The target is an ABM domain-containing protein from Methanomicrobiales.

Target sequence: MPGIPDTPPRTRSPWPGRCSLEILVMPTIAPLAHIVTLTIRVRPAFIDRMRVIAHELLVSSRKEDGCIIYLTAESTETGGLFLITSVWRDQQAYETHRYSPYVRAFESQIAPEVLHGAASSKTWRNLG

Starting antibody Fv, with its heavy chain (HC) and light chain (LC) each numbered sequentially: VH: EVQLVQSGAEVKKPGESLKISCKGSGYTFTSHYLGWVRQMPGKGLEWMGIIFPLLDSKRYSPSFQGQVTISADKSISTAYLQWSSLKASDTAMYYCAREDSDILTMLFWGQGTLVTVSS VL: DIVMTQSPDSLAVSLGERATINCKSSQSLYYSPLKRNFLAWYQQKPGQPPKLLIYWASTRASGVPDRFSGSGSGTDFTLTISSLQAEDVAVYYCQQDAKLPFTFGQGTKVEIK

Co-folded model of the target and the binder:
Amino acid sequence: MPGIPDTPPRTRSPWPGRCSLEILVMPTIAPLAHIVTLTIRVRPAFIDRMRVIAHELLVSSRKEDGCIIYLTAESTETGGLFLITSVWRDQQAYETHRYSPYVRAFESQIAPEVLHGAASSKTWRNLG
Amino acid sequence: EVQLVQSGAEVKKPGESLKISCKGSGYTFTSHYLGWVRQMPGKGLEWMGIIFPLLDSKRYSPSFQGQVTISADKSISTAYLQWSSLKASDTAMYYCAREDSDILTMLFWGQGTLVTVSS
Amino acid sequence: DIVMTQSPDSLAVSLGERATINCKSSQSLYYSPLKRNFLAWYQQKPGQPPKLLIYWASTRASGVPDRFSGSGSGTDFTLTISSLQAEDVAVYYCQQDAKLPFTFGQGTKVEIK
Repeated sequence: MPGIPDTPPRTRSPWPGRCSLEILVMPTIAPLAHIVTLTIRVRPAFIDRMRVIAHELLVSSRKEDGCIIYLTAESTETGGLFLITSVWRDQQAYETHRYSPYVRAFESQIAPEVLHGAASSKTWRNLG
Repeated sequence: EVQLVQSGAEVKKPGESLKISCKGSGYTFTSHYLGWVRQMPGKGLEWMGIIFPLLDSKRYSPSFQGQVTISADKSISTAYLQWSSLKASDTAMYYCAREDSDILTMLFWGQGTLVTVSS
Repeated sequence: DIVMTQSPDSLAVSLGERATINCKSSQSLYYSPLKRNFLAWYQQKPGQPPKLLIYWASTRASGVPDRFSGSGSGTDFTLTISSLQAEDVAVYYCQQDAKLPFTFGQGTKVEIK
């Protein structure tokens, strides 16, 4: 029985085609990428509201042309502590976002009565 | 009621330093954008920059970057505009204005501070 | 930077007549996430700070008389004073607050003919 298939259909391989043997392209962030962290701790009564706001920020921010990465997170150790980490094509892309109407509207919601302590915004140099 | 009260008129010589103030009352100072606007004698309005006091986040118009310093003291609800070395061309009226948080537009304005720089 | 250009630079209008001021932006001021045109109109009388008349291109600020109206979208905007009153003698500015740096038009001086 001549049954040695020299060219089995690629769709039957557990690996799709040859992607595991091809050039593995690791994501790179451009040298001019602008990296920002925002840390906000809110009072317990505002945690659920902050979760909604953070999700809305994530959805809107990821639609911006200059947004490379936008992540929102809650601390597993400190109640009401939120982290927003974002990476932008360059400083101008970040500043377009940072001072846009929807971000300014968000900031109007972090009044002192919402906060538990300070809010902090830090920028970071891309080290690769 | 929201009020922005600016410091009084200044007469200065070139090379002198100056810091003018804008005190906000009737609202939560740290939670609103506050901007500065220049109006040279007989000229139009020029946006200089903006500050969000809670985060000390500030951005200058390119024409004013490096020419002035915008700052705020949250403990006394006061914003500042500062020159390290005045020029005659700094002669102008200077306004502070606060953004309304619902409409996102400069709704509330200070009375202005006239700065005159001459020898 | 978004350049704001007003026309005319000055105009003289008879009392009770219509005054029309145009403002053109170098980029669209429509901000789709909030579905608004971020264009404002200010009135400035001599010796006074600017006063907000219109925001979001067409919404009158509180206390502004009905004779003031704003229209337009995208890049082309108009302020109309339907029946000019003596107290409307002022300089009028358009301003965009969609994108930093916020920018003003050069102003339009309105006088009584």

All structures and outcomes here are predictions, with no measurement of affinity behind them.

## Variant 1: HC 31 and 33

Q: In CDR-H1, HC Ser31 rests against target Ala111. HC Tyr33 hydrogen-bonds to target Arg98 and Glu107 and lies against Tyr99 and Arg104. What follows from mutating Ser31 to Pro and Tyr33 to Gln?

A: The variant is far inferior to the start by the score, and no reliable binding arrangement emerges. Glutamine lacks tyrosine's broad ring and proline restricts the backbone, so either could be responsible.

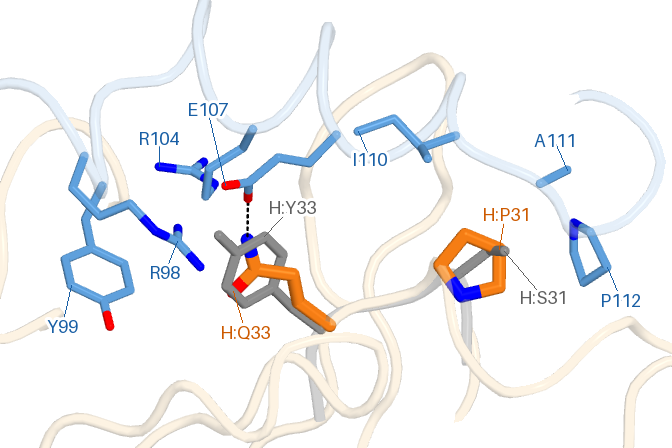
HC Ser31 to Pro and Tyr33 to Gln near target Arg98, Tyr99, Arg104, Glu107 and Ala111, with old side chains gray, new ones orange and target residues blue. These views use one predicted model apiece and draw its polar contacts as dashes; only those that persist from model to model count as bonds in the text.

## Variant 2: HC 104

Q: HC Leu104, in CDR-H3, nestles against target Pro101, Arg104 and Ala105, and its backbone hydrogen-bonds to that arginine. How does Leu104 to Ser fare?

A: It is computed to be strongly unfavorable, and the complex cannot be modelled with confidence. Serine is probably too small and polar to cover this largely nonpolar patch.

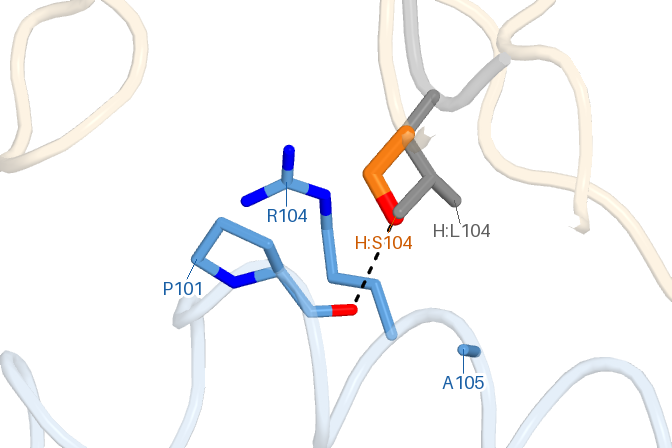
HC Leu104 to Ser beside target Pro101, Arg104 and Ala105.

## Variant 3: HC 55 and 101

Q: HC Leu55, in CDR-H2, sits on target strand residues Leu38, Ala119 and Ser120, while HC Ser101 in CDR-H3 only grazes target Ser108. What do Leu55 to Ile and Ser101 to Asn do together?

A: By the score, the pair is far inferior, and the antibody's placement becomes uncertain. Isoleucine branches closer to the backbone and may fit the strands poorly, but the larger asparagine could also interfere. The starting design stays.

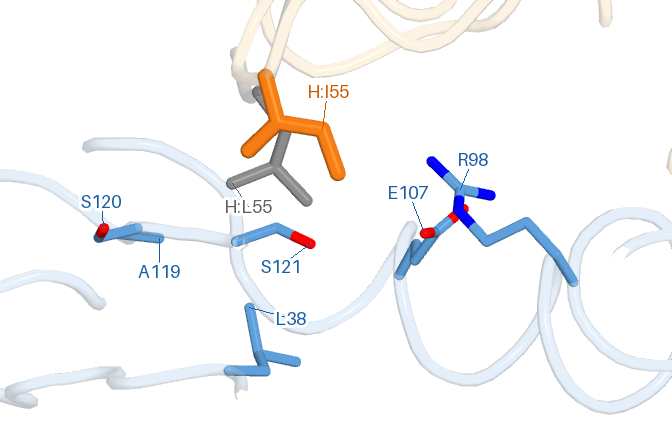
HC Leu55 to Ile near target Leu38, Ala119 and Ser120.

## Variant 4: LC 98

Q: LC Ala98, in CDR-L3, makes only faint contact with target Pro101. What is the effect of Ala98 to Leu?

A: The mutation is computed to be favorable and is carried forward. Leucine now lies against Pro101, and its greater reach probably buries nonpolar ring surface that alanine leaves uncovered.

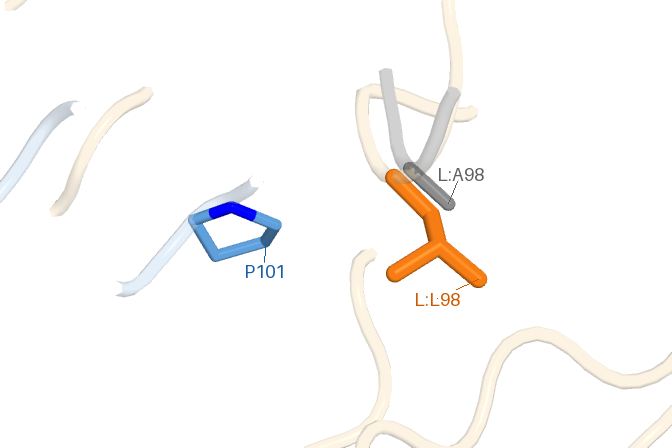
LC Ala98 to Leu beside target Pro101.

## Variant 5: HC 104

Q: HC Leu104 contacts target Pro101, Arg104 and Ala105, with a backbone hydrogen bond to the arginine. What happens with Leu104 to Phe?

A: This variant is far inferior by the score to the best design so far. Phenylalanine meets the same residues but loses the hydrogen bond. LC Tyr31 also stops resting against target Tyr102, and LC Leu34 leaves target Pro101. The bulky ring may push the neighboring light-chain loop out of place.

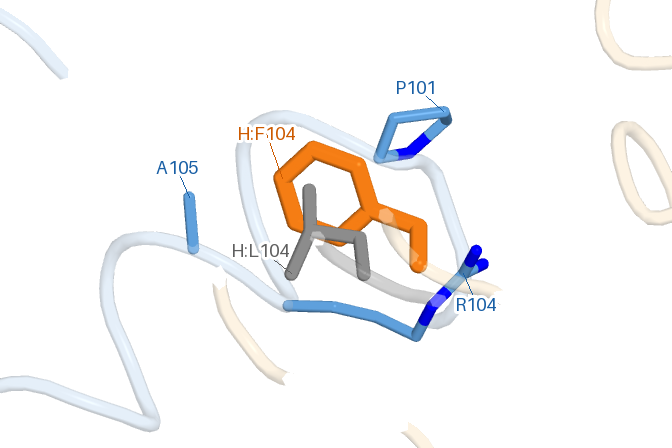
HC Leu104 to Phe with target Pro101, Arg104 and Ala105.

## Variant 6: LC 31

Q: LC Tyr31, in CDR-L1, lies against target Pro101 and Tyr102 and hydrogen-bonds to the latter's backbone. How does Tyr31 to Lys compare?

A: The change is computed to be unfavorable. Lysine finds no lasting contact with the target, although LC Pro33 now meets target Ser60 and Tyr102. A flexible, charged chain seems a poor substitute for a ring that offers both a flat face and a hydroxyl.

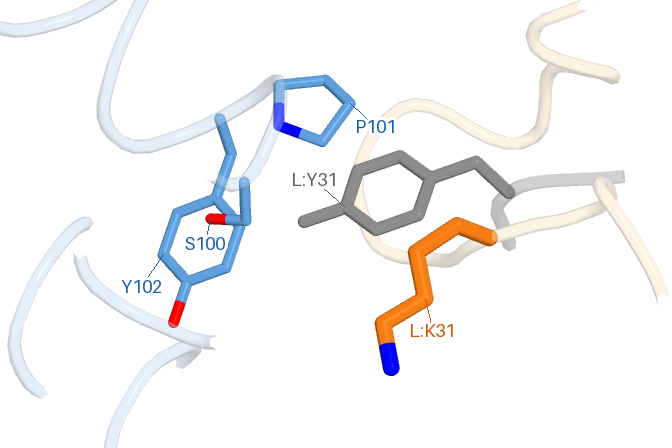
LC Tyr31 to Lys near target Ser100, Pro101 and Tyr102.

## Variant 7: LC 97

Q: LC Asp97, in CDR-L3, hydrogen-bonds to target Arg104 through its own backbone. What comes of Asp97 to Trp?

A: The score is essentially unchanged, and Asp97 stays. The backbone bond survives, which probably explains why such a different side chain is tolerated. Elsewhere, HC Ser31 gains a hydrogen bond to the backbone of target Ile110, while LC Tyr31 loses its bond to target Tyr102.

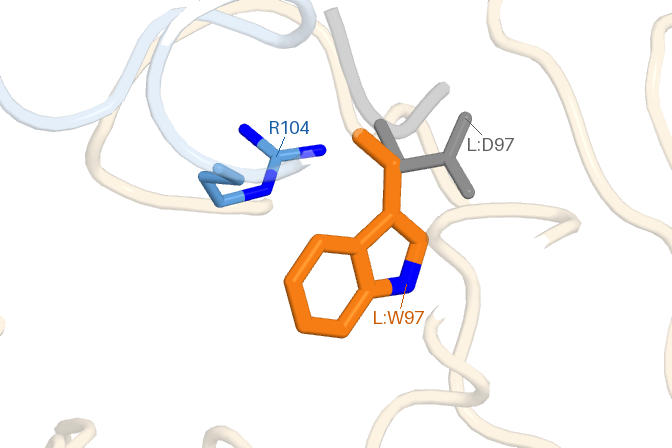
LC Asp97 to Trp beside target Arg104.

## Variant 8: HC 28

Q: HC Thr28, in CDR-H1, touches target Pro112. Where does Thr28 to Leu leave the design?

A: It is superior by the score and becomes the best design so far. Leucine keeps the Pro112 contact, and HC Ser31 joins it there. HC Leu54 trades target Ile110 for Ala111 and Ala119. A larger, fully nonpolar side chain likely suits the proline ring, and the neighboring shifts may contribute.

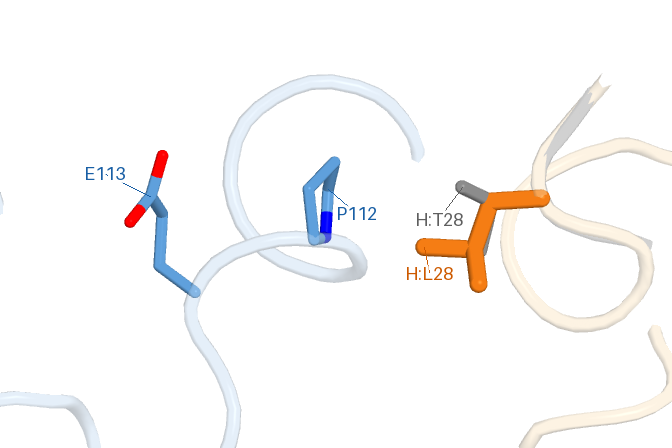
HC Thr28 to Leu near target Pro112 and Glu113.

## Variant 9: HC 59 and LC 100

Q: HC Arg59, in CDR-H2, forms a salt bridge with target Glu95 and leans on target Tyr99, which LC Leu100 in CDR-L3 also touches. What results from HC Arg59 to Tyr with LC Leu100 to Met?

A: Together they are computed to be favorable, and both are kept. Tyrosine contacts Glu95 and Tyr99 without the salt bridge, and methionine stays against Tyr99. HC Lys58 regains a backbone hydrogen bond to Tyr99, and HC Ser31 again meets target Ala111. An aromatic ring and a pliable methionine may enclose Tyr99 more snugly, though neither mutation can be credited alone.

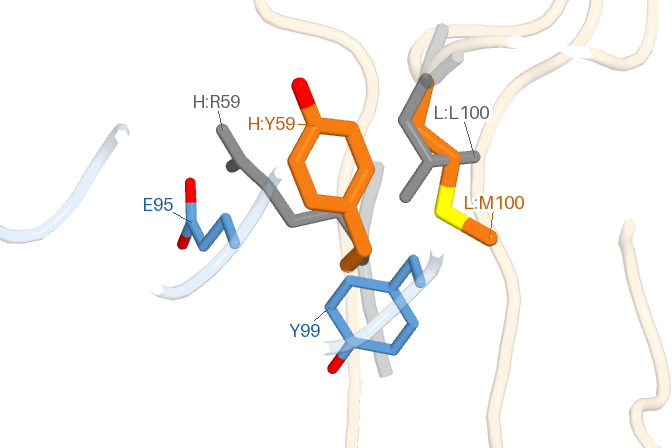
HC Arg59 to Tyr and LC Leu100 to Met around target Glu95 and Tyr99.

## Variant 10: LC 102

Q: LC Phe102, in CDR-L3, just brushes target Arg104. How does Phe102 to Tyr turn out?

A: The mutation is computed to be about neutral and is not adopted. Tyrosine hydrogen-bonds to Arg104, but HC Glu99 loses its close packing with that arginine. The gain and loss may cancel.

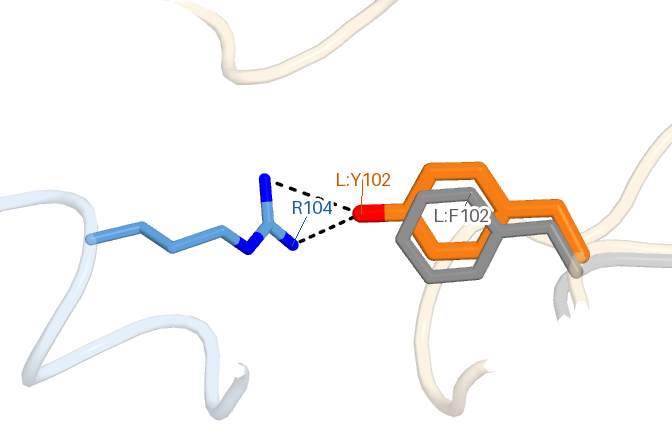
LC Phe102 to Tyr next to target Arg104.

## Variant 11: HC 104

Q: In the best design so far, HC Leu104 sits against target Pro101, Arg104 and Ala105. What does Leu104 to Ile do?

A: The variant is inferior by the score. Isoleucine keeps Pro101 and Ala105 but loses Arg104, which LC Phe102 now contacts, and LC Tyr31 drops its hydrogen bond to target Tyr102. Since the two side chains match in size and are both nonpolar, leucine's branching pattern appears to matter.

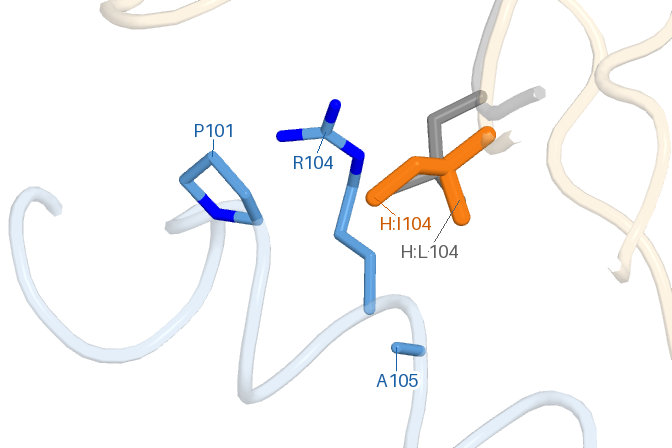
HC Leu104 to Ile among target Pro101, Arg104 and Ala105.

## Variant 12: LC 38

Q: LC Phe38, in CDR-L1, rests against target Pro101. What is the outcome of Phe38 to Leu?

A: This mutation is computed to be unfavorable. Leucine still reaches Pro101, but LC Leu34 and Leu98 no longer do, and LC Tyr31 stops lying against target Tyr102. LC Phe102 gains contact with target Arg104. The ring at position 38 may organize the whole cluster around the proline.

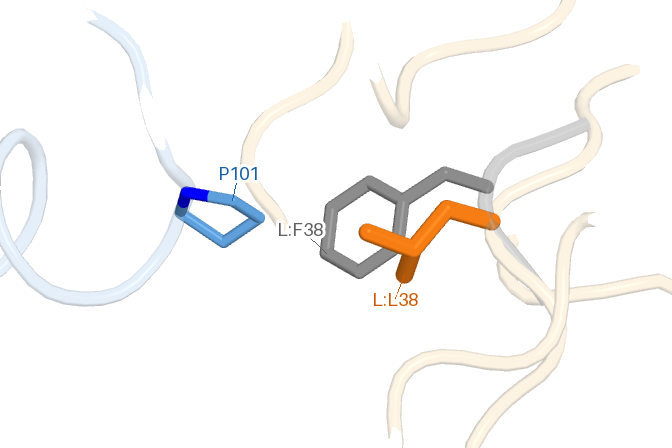
LC Phe38 to Leu beside target Pro101.

## Variant 13: HC 104 and LC 100

Q: HC Leu104 covers target Pro101, Arg104 and Ala105, and LC Met100 touches target Tyr99. What if HC Leu104 goes to Asp and LC Met100 to Leu?

A: The result is far inferior by the score. Leucine keeps the Tyr99 contact, but aspartate only skims Arg104, despite their opposite charges. HC Ser31 loses target Pro112, and HC Glu99 no longer sits closely against Arg104. Aspartate is the likelier cause, given the other results at HC 104 and the earlier designs that carried LC Leu100, but it is not tested alone.

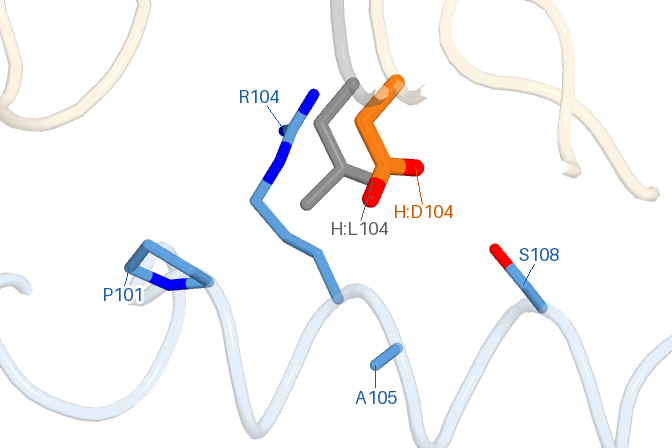
HC Leu104 to Asp near target Pro101, Arg104, Ala105 and Ser108.

## Variant 14: HC 31 and LC 98

Q: HC Ser31 touches target Ala111 and Pro112, and LC Leu98 lies on target Pro101. How do HC Ser31 to Lys and LC Leu98 to Asp perform?

A: The combination is computed to be highly unfavorable. Lysine stays against Ala111 and hydrogen-bonds to its backbone but loses Pro112, while aspartate hardly reaches Pro101. Both put charge beside nonpolar surface, so either may be costly. A penalty for aspartate would fit the earlier gain from leucine there.

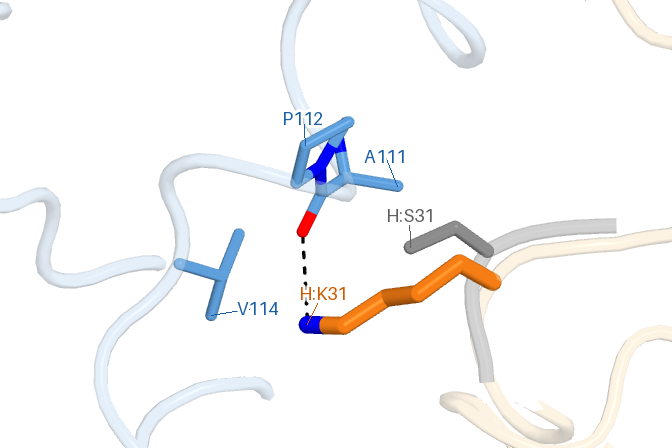
HC Ser31 to Lys near target Ala111, Pro112 and Val114.

## Variant 15: HC 107

Q: HC Leu107, in CDR-H3, has no persistent contact with the target. What does Leu107 to Ala bring?

A: By the score it is about level with the best design so far, so leucine stays. Alanine makes no lasting contact either, which likely explains the tolerance, although HC Glu99 loses its packing against target Arg104.

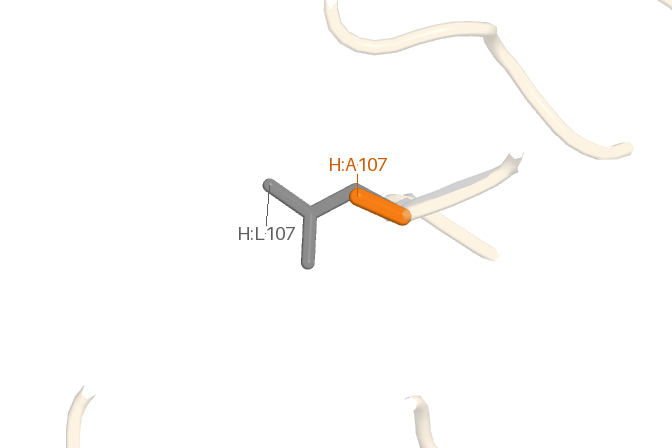
HC Leu107 to Ala, with no target residue close enough to be drawn.

## The final design

Variant 9 is the best overall, far superior to the start by the score and with a confidently predicted interface. It carries HC Thr28 to Leu, HC Arg59 to Tyr, LC Ala98 to Leu and LC Leu100 to Met.

Final sequence: VH: EVQLVQSGAEVKKPGESLKISCKGSGYLFTSHYLGWVRQMPGKGLEWMGIIFPLLDSKYYSPSFQGQVTISADKSISTAYLQWSSLKASDTAMYYCAREDSDILTMLFWGQGTLVTVSS VL: DIVMTQSPDSLAVSLGERATINCKSSQSLYYSPLKRNFLAWYQQKPGQPPKLLIYWASTRASGVPDRFSGSGSGTDFTLTISSLQAEDVAVYYCQQDLKMPFTFGQGTKVEIK

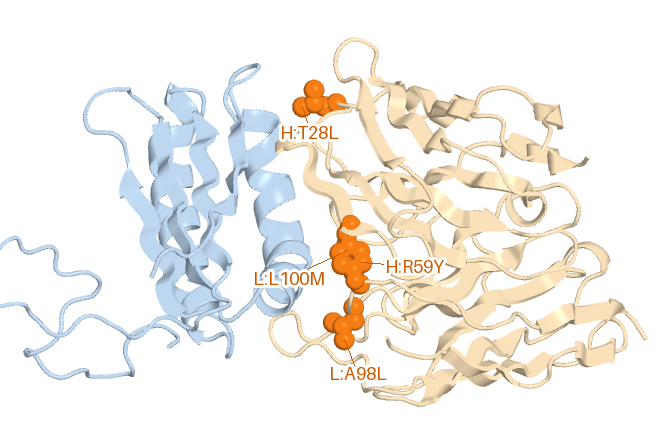
The whole final complex, with the target pale blue, the binder pale orange and side chains that differ from the start as orange spheres.

## What the target wants

The predictions favor nonpolar cover for the target's helical prolines. Around target Pro101, that means leucine at HC 104 and LC 98, phenylalanine at LC 38 and tyrosine at LC 31. At target Pro112, leucine is preferred to threonine at HC 28. Target Tyr99 suits HC Tyr59 and LC Met100 as a pair, even without a salt bridge to target Glu95.

The modelled interface also retains HC Tyr33 hydrogen-bonded to target Arg98 and Glu107, HC Glu99 salt-bridged to target Arg104, and HC Leu55 on the target's strands, though none is mutated alone.

The predictions argue against making HC 104 smaller, bulkier or differently branched, removing the rings at LC 31 and 38, or placing charge beside the prolines. The substitutions tried at LC 97, LC 102 and HC 107 make little difference, and an added hydrogen bond does not by itself ensure better predicted binding.